Side-chain swaps in a nanobody against a DUF6922 protein

The target was a DUF6922 domain-containing protein from an unclassified Sediminibacterium, possibly just one domain of it: MSALVKYTVADFSDHLFWDFDRNKISLDQPQAQVVQRVLEYGLLKDWIVLTHLYPFQTILLTAMHLRTLDPKAMAFLINISGVSKEDFRCYTTIQSTHPHWSF

The starting nanobody, numbered sequentially along its chain, was: QVQLVESGGGLVQAGGSLRLSCAVSGRTFSIELVGWFRQAPGKEREFVAGIHWYGGFTYVADSAKGRFTISRDNAKNSVYLQMDSLKPEDTALYYCAAPYPINIMEAFSSSAYQYWGQGTQVTVSS

Folding the sequences together gives this model.
Amino acid sequence: MSALVKYTVADFSDHLFWDFDRNKISLDQPQAQVVQRVLEYGLLKDWIVLTHLYPFQTILLTAMHLRTLDPKAMAFLINISGVSKEDFRCYTTIQSTHPHWSF
Amino acid sequence: QVQLVESGGGLVQAGGSLRLSCAVSGRTFSIELVGWFRQAPGKEREFVAGIHWYGGFTYVADSAKGRFTISRDNAKNSVYLQMDSLKPEDTALYYCAAPYPINIMEAFSSSAYQYWGQGTQVTVSS
């Protein structure tokens, strides 16, 4: 009964998407704004929702192309994927403007 | 309430293997993540590995990558930590734990976890 739960966009925490209609979130591929909000402001349950809506590799590629991402959110993804921090656009952007930026 | 009971600890020689088990019971529908932490004497608890209760994603701390594997058996409501290539520095009391609803960025912090088992001792001799 409780072991398998079907997730929809309605299952995201309300604080993530207070400013737009979550019913317009694309289910074909993740939008940059959705991925970033979940990573930076989401609860762990919101991560579960996101990973049930989209393939993990698609989420990861979207996150790696974000212009900005909190260092702790990047570290979370690095730990679960094994990619290098140098593969994140936000890391290379920060290094060019804030050379002492750290995780 | 959620209850967690660890088992499978013991004494093993360096290079050996152990498999820890964490039996989860109670209100399991409220669990989002089960994590393994360890605490060596005189040290703080540190994250070792974690697995999403429903999502199947796993996390392994850098010190354990390539050596430890975490898995879940849905039918038994159990989480397992397979520890291979054990080293003396892996000696510790190992705990399984489950958090409150927490931010993604706090998933590796012991302070974010509400439910803890009593621990199982792992001792790796050289």
């Amino acid at each position: 009964m409780s072991a398998l739960v079907k997730y929809t966009v309605a299952d995201f925490s309300d604080h993530l998407f207070w400013d737009f209609d979550r019913n317009k979130i694309s289910l074909d591929q993740p939008q940059a704004q959705v991925v970033q909000r979940v990573l930076e402001y989401g609860l762990l349950k919101d991560w579960i929702v996101l990973t049930h809506l989209y393939p993990f590799q698609t989420i990861l590629l979207t996150a790696m192309h974000l212009r900005t991402l909190d260092p702790k959110a990047m570290a979370f993804l690095i730990n679960i994927s094994g990619v290098s921090k140098e593969d994140f656009r936000c890391y290379t952007t920060i290094q060019s403007t804030h050379p002492h930026w750290s995780f | 309430q959620v209850q967690l009971v660890e088992s499978g600890g013991g004494l093993v020689q360096a290079g050996g293997s152990l498999r820890l088990s964490c039996a989860v019971s109670g209100r399991t529908f409220s669990i989002e993540l089960v994590g393994w932490f360890r605490q060596a004497p005189g040290k703080e608890r540190e994250f070792v590995a974690g697995i999403h209760w429903y999502g199947g994603f796993t996390y392994v701390a850098d010190s354990a990558k390539g050596r430890f594997t975490i898995s879940r058996d849905n039918a038994k409501n159990s989480v397992y930590l397979q520890m291979d290539s054990l080293k003396p520095e892996d000696t510790a009391l190992y705990y399984c734990a489950a958090p409150y609803p927490i931010n993604i960025m706090e998933a590796f912090s012991s302070s974010a976890y509400q439910y803890w088992g009593q621990g199982t001792q792992v001792t790796v001799s050289s």

All structures and binding effects described here were computed, not measured.

1. The first variant combined Y54->T, Y59->V and F108->N, and the predicted effect on binding was a large reduction. The binder's Y59, in CDR2, had packed against target F76 and I80, and its F108, in CDR3, against F76 and N79. Y54 had no steady contact. No reliable pose emerged, perhaps because both rings covering target F76 gave way to smaller side chains.

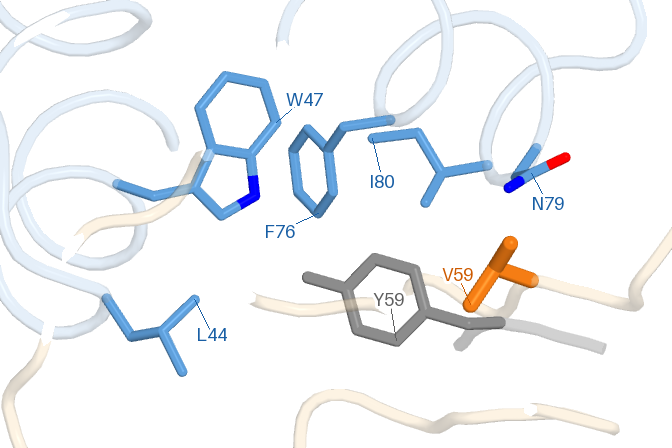
Y59->V near target F76, N79 and I80, with the old side chain gray, the new one orange and target residues blue. Each close-up shows one of several predicted models, with close polar atoms joined by dashes; the discussion ignores those that don't recur across predictions.

2. With F57->S, Y59->I and I102->Y, engagement with the target likely faded sharply. F57, in CDR2, had rested on target T51 and F56, while I102, in CDR3, had packed on target L44 and shared a backbone hydrogen bond with it. The variant could not be placed confidently. Lost aromatic packing in CDR2 or crowding by the new tyrosine could have been responsible.

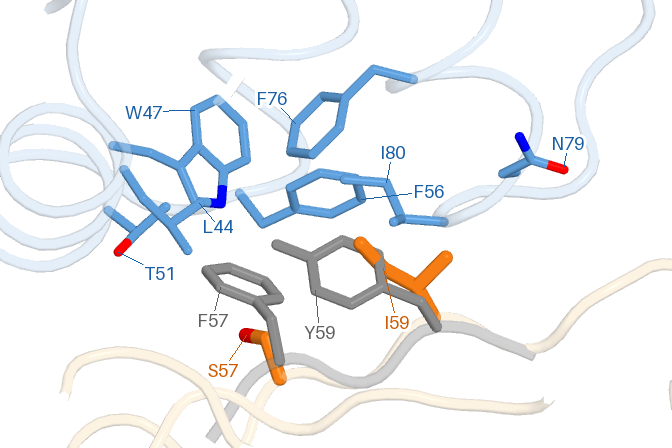
Y59->I and F57->S laid onto the parent's pose, near target T51, F56, F76 and I80.

3. Predicted binding under L33->F, I104->V and S109->E was greatly improved. In CDR1, F33 packed on target L44 as leucine had. In CDR3, the smaller V104 gave up packing on target V38, G42, L43 and W47 and picked up L39, while keeping L44, F76 and the backbone hydrogen bond to G42. S109 had made no steady contact, but E109 formed a salt bridge with target K72. That charge pairing plausibly helped, though no swap was tested alone. All three were carried forward as the parent sequence.

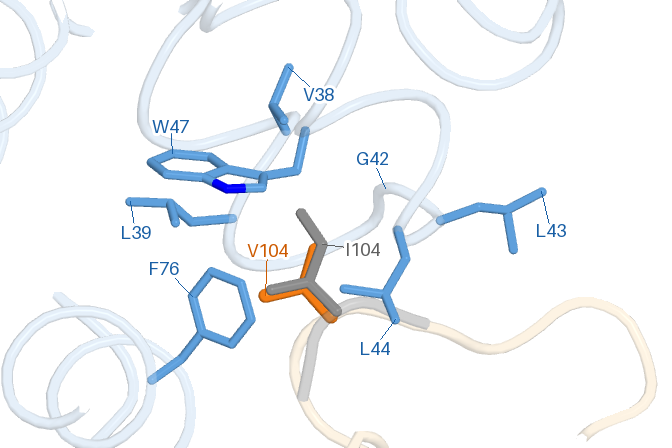
I104->V among target V38, L39, G42, L44, W47 and F76.

4. The modelled effect of T58->A, judged against the new parent sequence, was a reduction in binding. This CDR2 threonine had only grazed target N79 and I80, and alanine grazed just I80. Such faint contacts explained little, although threonine may have helped shape the strand carrying the binder's F57 and Y59.

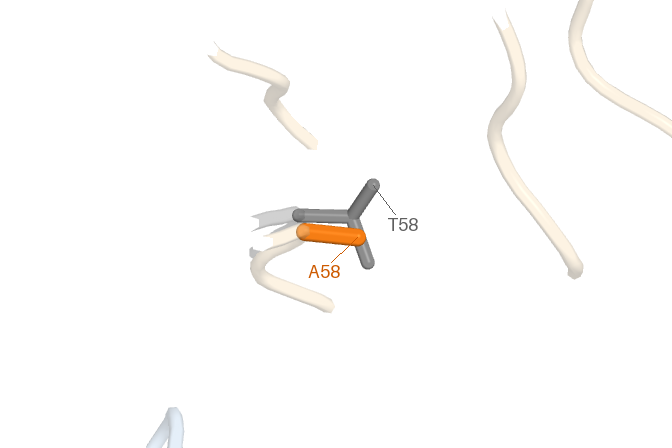
T58->A, with no target residue close enough to be drawn.

5. For the N103->H, V104->A and F108->E variant, engagement likely fell steeply. N103, in CDR3, had merely brushed target G42, L43 and L44, but V104 and F108 had both packed on target F76. No dependable pose was found. Shrinking one hydrophobic side chain and replacing the other with a charge may have left that nonpolar surface poorly covered.

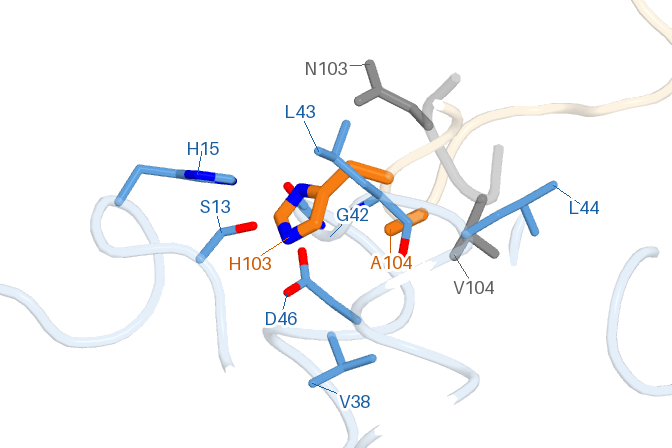
V104->A and N103->H laid onto the parent's pose, near target V38, G42, L43 and L44.

6. Under F33->L, I102->V and A107->G, predicted binding was severely impaired. All three original side chains had touched target L44, and A107, in CDR3, had also met F76. The modelled complex was too uncertain to read. Each swap removed carbon from around the same target leucine, so small packing losses may have added up.

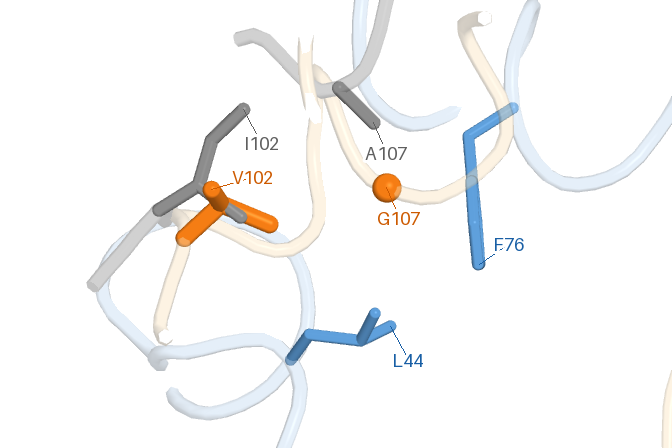
I102->V and A107->G beside target L44 and F76.

7. The computed effect of I102->V, N103->Y and V104->S was a large drop in binding, with no trustworthy pose. In the parent sequence, binder residues 102 and 104 formed backbone hydrogen bonds with target L44 and G42. Such bonds can survive a swap, but only if the side chains still fit. A polar serine facing target L39, L44 and F76, or a bulky tyrosine next door, may have unsettled this stretch.

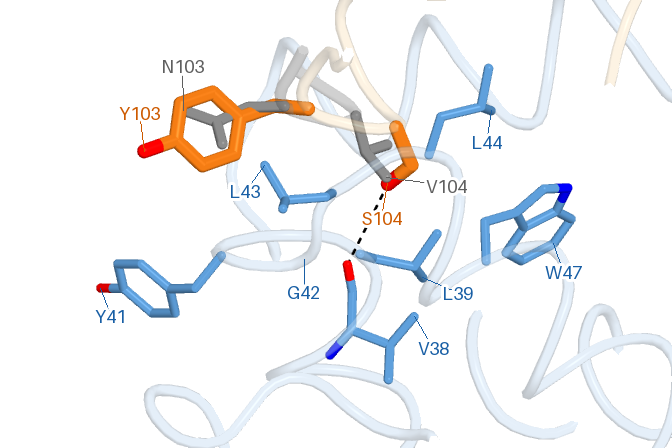
V104->S and N103->Y near target L39, G42, L43 and L44.

8. With F33->I, F57->Y and I102->V, engagement likely weakened a great deal. I33 and V102 still packed on target L44, and V102 kept its backbone bond. However, where F57 had reached target W47, T51, F56 and I80, Y57 held only T51. Target N79 also lost its packing with binder Y59 and its hydrogen bonds with framework residues V60 and K65. This suggested that the CDR2 side had shifted, possibly to accommodate the added hydroxyl.

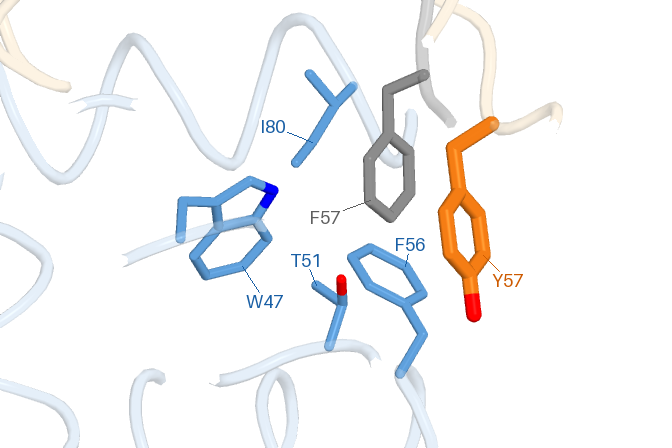
F57->Y near target W47, T51, F56 and I80.

9. Modelled binding under Y59->N, A107->G and F108->L was heavily impaired, and the binder found no convincing placement. All three original residues had packed on target F76, with Y59 also reaching N79 and I80. Leucine kept position 108 hydrophobic, but the combined loss of two rings and a methyl group probably left too little to enclose F76.

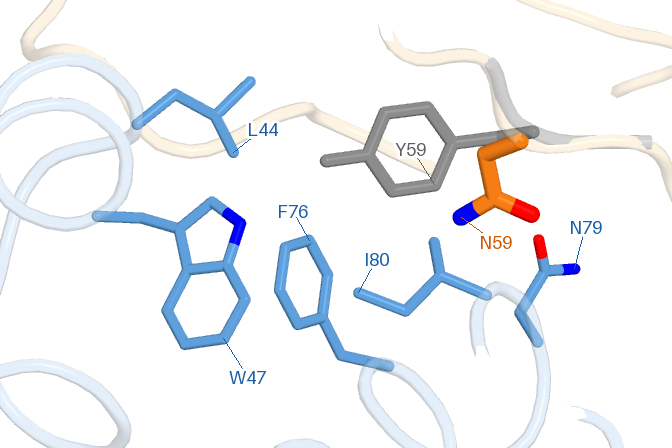
Y59->N laid onto the parent's pose, near target F76, N79 and I80.

10. The predicted effect of E32->D alone was a large reduction in binding. This CDR1 glutamate had packed against target K45, whereas aspartate only skimmed I48. Farther away, binder F57 lost target I80 and binder Y59 lost N79. Since the charge stayed the same, reach seemed to matter: a side chain shorter by one carbon may have let the whole binder settle differently.

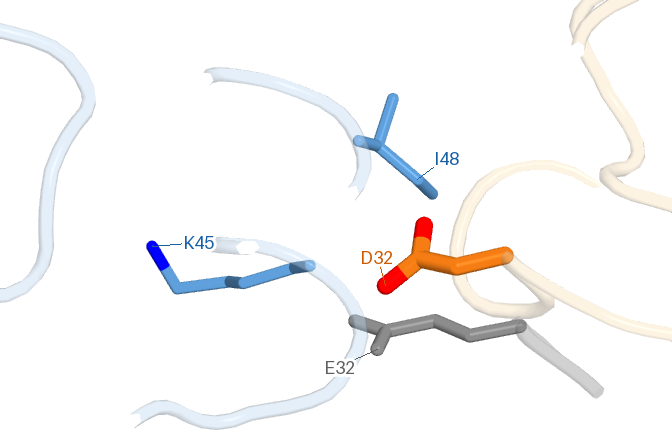
E32->D near target K45 and I48.

11. The E106->G variant's engagement likely strengthened. Neither glutamate nor glycine made a steady target contact at this CDR3 position, so the contacts offered no explanation. Glycine may have eased the loop's turn, or removed an unhelpful charge from the neighborhood of target E40 and D70. The swap joined the parent sequence.

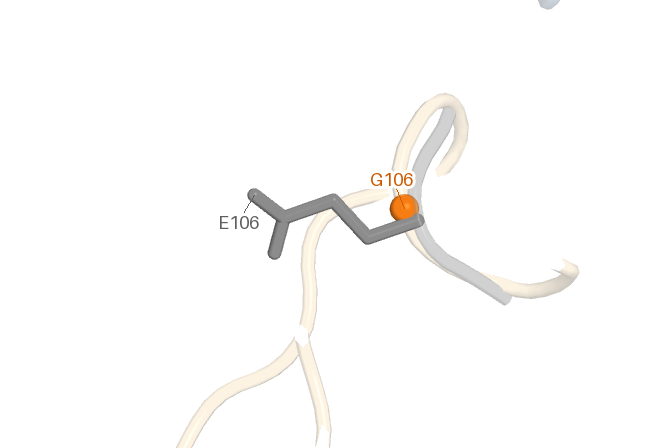
E106->G, with no target residue near enough to be shown.

12. Predicted binding under F57->Y alone was greatly impaired relative to the updated parent sequence. Phenylalanine had nestled among target W47, T51, F56 and I80, but tyrosine left them all and packed on I48. This isolated a swap from variant 8 and showed it could do large damage by itself. The mostly nonpolar pocket probably lacked either room or a hydrogen-bonding partner for the hydroxyl.

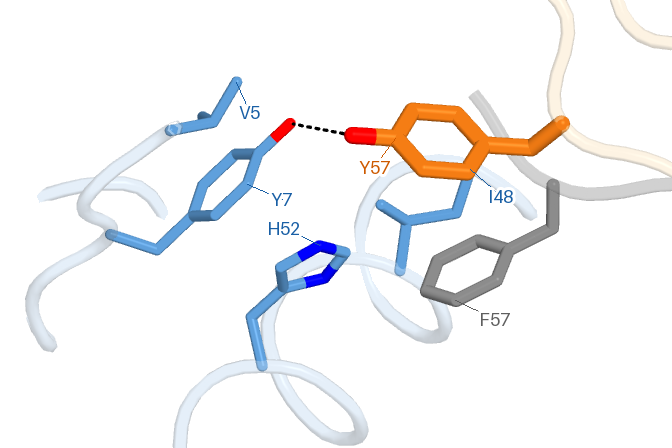
F57->Y with the old binder laid onto the new pose, near target V5, Y7, I48 and H52.

13. The expected effect of H52->S, F57->Y and N103->W was a large loss of binding. The binder's H52, in CDR2, had lain against target L44 and I48, which serine would struggle to span, and tryptophan added bulk where N103 had made only glancing contact. No pose was reliable. Because F57->Y was already costly alone, the result said little about the other two swaps.

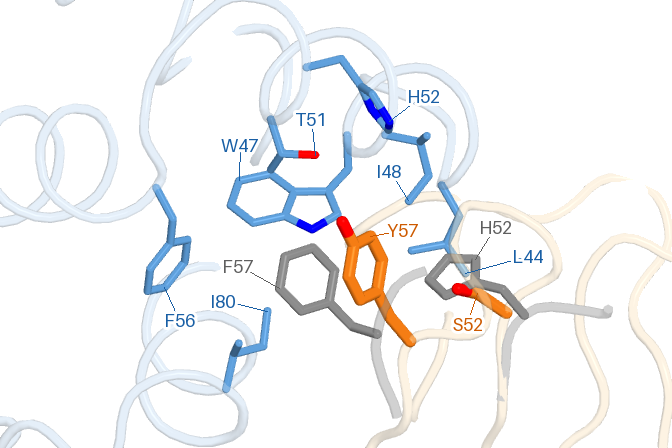
Binder swaps F57->Y and H52->S laid onto the parent's pose, near target L44, W47, I48 and F56.

14. With M105->K, engagement likely remained steady. This CDR3 methionine had packed on target E40, D70, K72 and A73. Lysine lost A73, kept the others and formed a salt bridge with D70. The new charge pair may have been offset by the cost of taking lysine out of water beside the target's own K72. The parent sequence kept methionine.

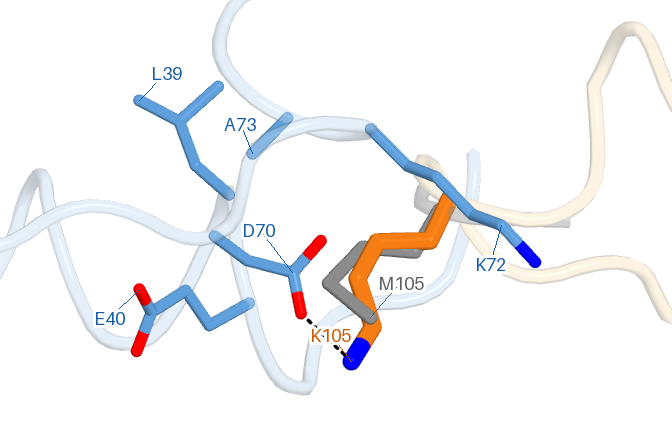
M105->K among target E40, D70, K72 and A73.

15. Computed binding under Y59->F, M105->K and A107->M was strongly impaired. F59 still packed on target F76 and I80, K105 again paired with D70, and M107 touched L44 and F76 as alanine had. Elsewhere, binder V104 lost target L44, and binder F57 traded I80 for I48. With M105->K neutral alone, suspicion fell on the other swaps. The larger M107 may have wedged the surfaces apart, though the missing Y59 hydroxyl could also have mattered.

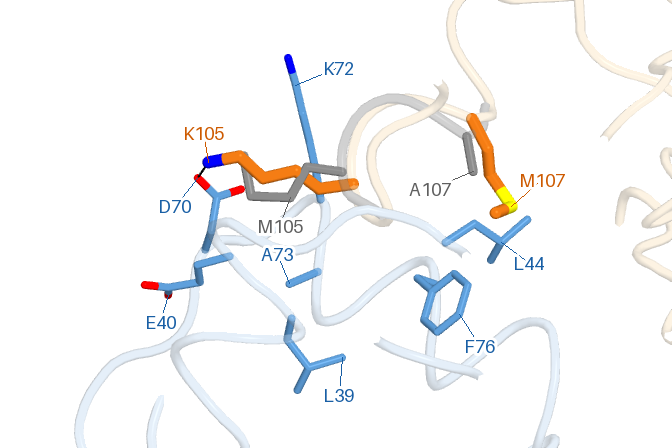
M105->K and A107->M near target E40, L44, D70, K72 and F76.

16. The predicted effect of E32->T, P101->W and N103->M was a large reduction in binding, with no credible pose. P101, in CDR3, had packed on target L43, while E32 by now only brushed target K45 and N103 skimmed G42, L43 and L44. Replacing a compact, rigid proline with tryptophan may have distorted the loop, and shortening residue 32 had already looked costly in variant 10.

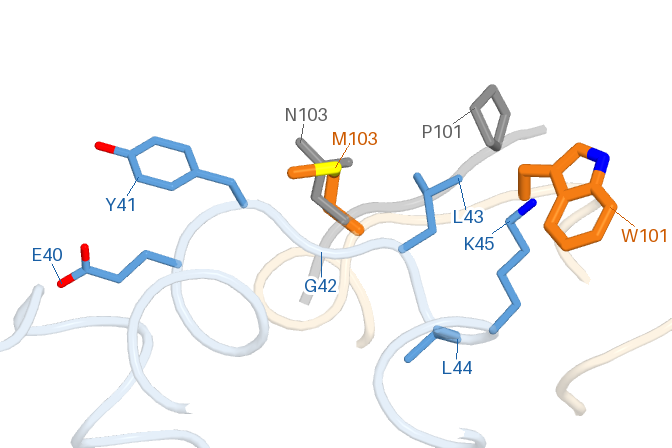
N103->M and P101->W near target G42, L43, L44 and K45.

The best design overall was variant 11, carrying L33->F, I104->V, E106->G and S109->E. It was predicted to bind far better than the start, with moderate confidence in its interface.

Its sequence was: QVQLVESGGGLVQAGGSLRLSCAVSGRTFSIEFVGWFRQAPGKEREFVAGIHWYGGFTYVADSAKGRFTISRDNAKNSVYLQMDSLKPEDTALYYCAAPYPINVMGAFESSAYQYWGQGTQVTVSS

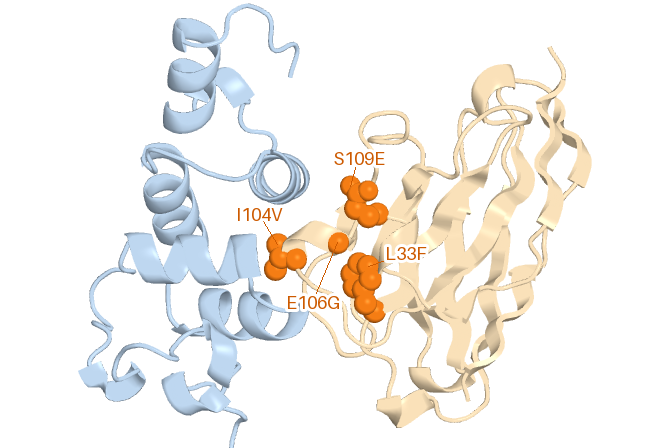
The whole final complex, with the target pale blue, the binder pale orange and side chains that differ from the start as orange spheres.

The predictions favored close, largely hydrophobic packing around the target's helical residues L44 and F76. Binder F33, H52 and I102 covered L44, Y59 and F108 covered F76, and the compact V104 and A107 touched both. Backbone hydrogen bonds joined binder residues 102 and 104 to target L44 and G42, while framework V60 and K65 bonded to target N79.

The clearest preferences came from single swaps in the binder: phenylalanine over tyrosine at 57, glutamate over aspartate at 32, threonine over alanine at 58 and glycine over glutamate at 106. The charged edge of the site accepted either methionine or lysine at 105. Glutamate at 109 was part of the large gain, although in the final model it packed on target K72 without the earlier salt bridge.

The models argued against a hydroxyl at 57 and a shorter side chain at 32. More tentatively, since these swaps came in groups, they disfavored losing the rings at 59 and 108, shrinking 102, going below valine at 104, and adding bulk at 101, 103 or 107.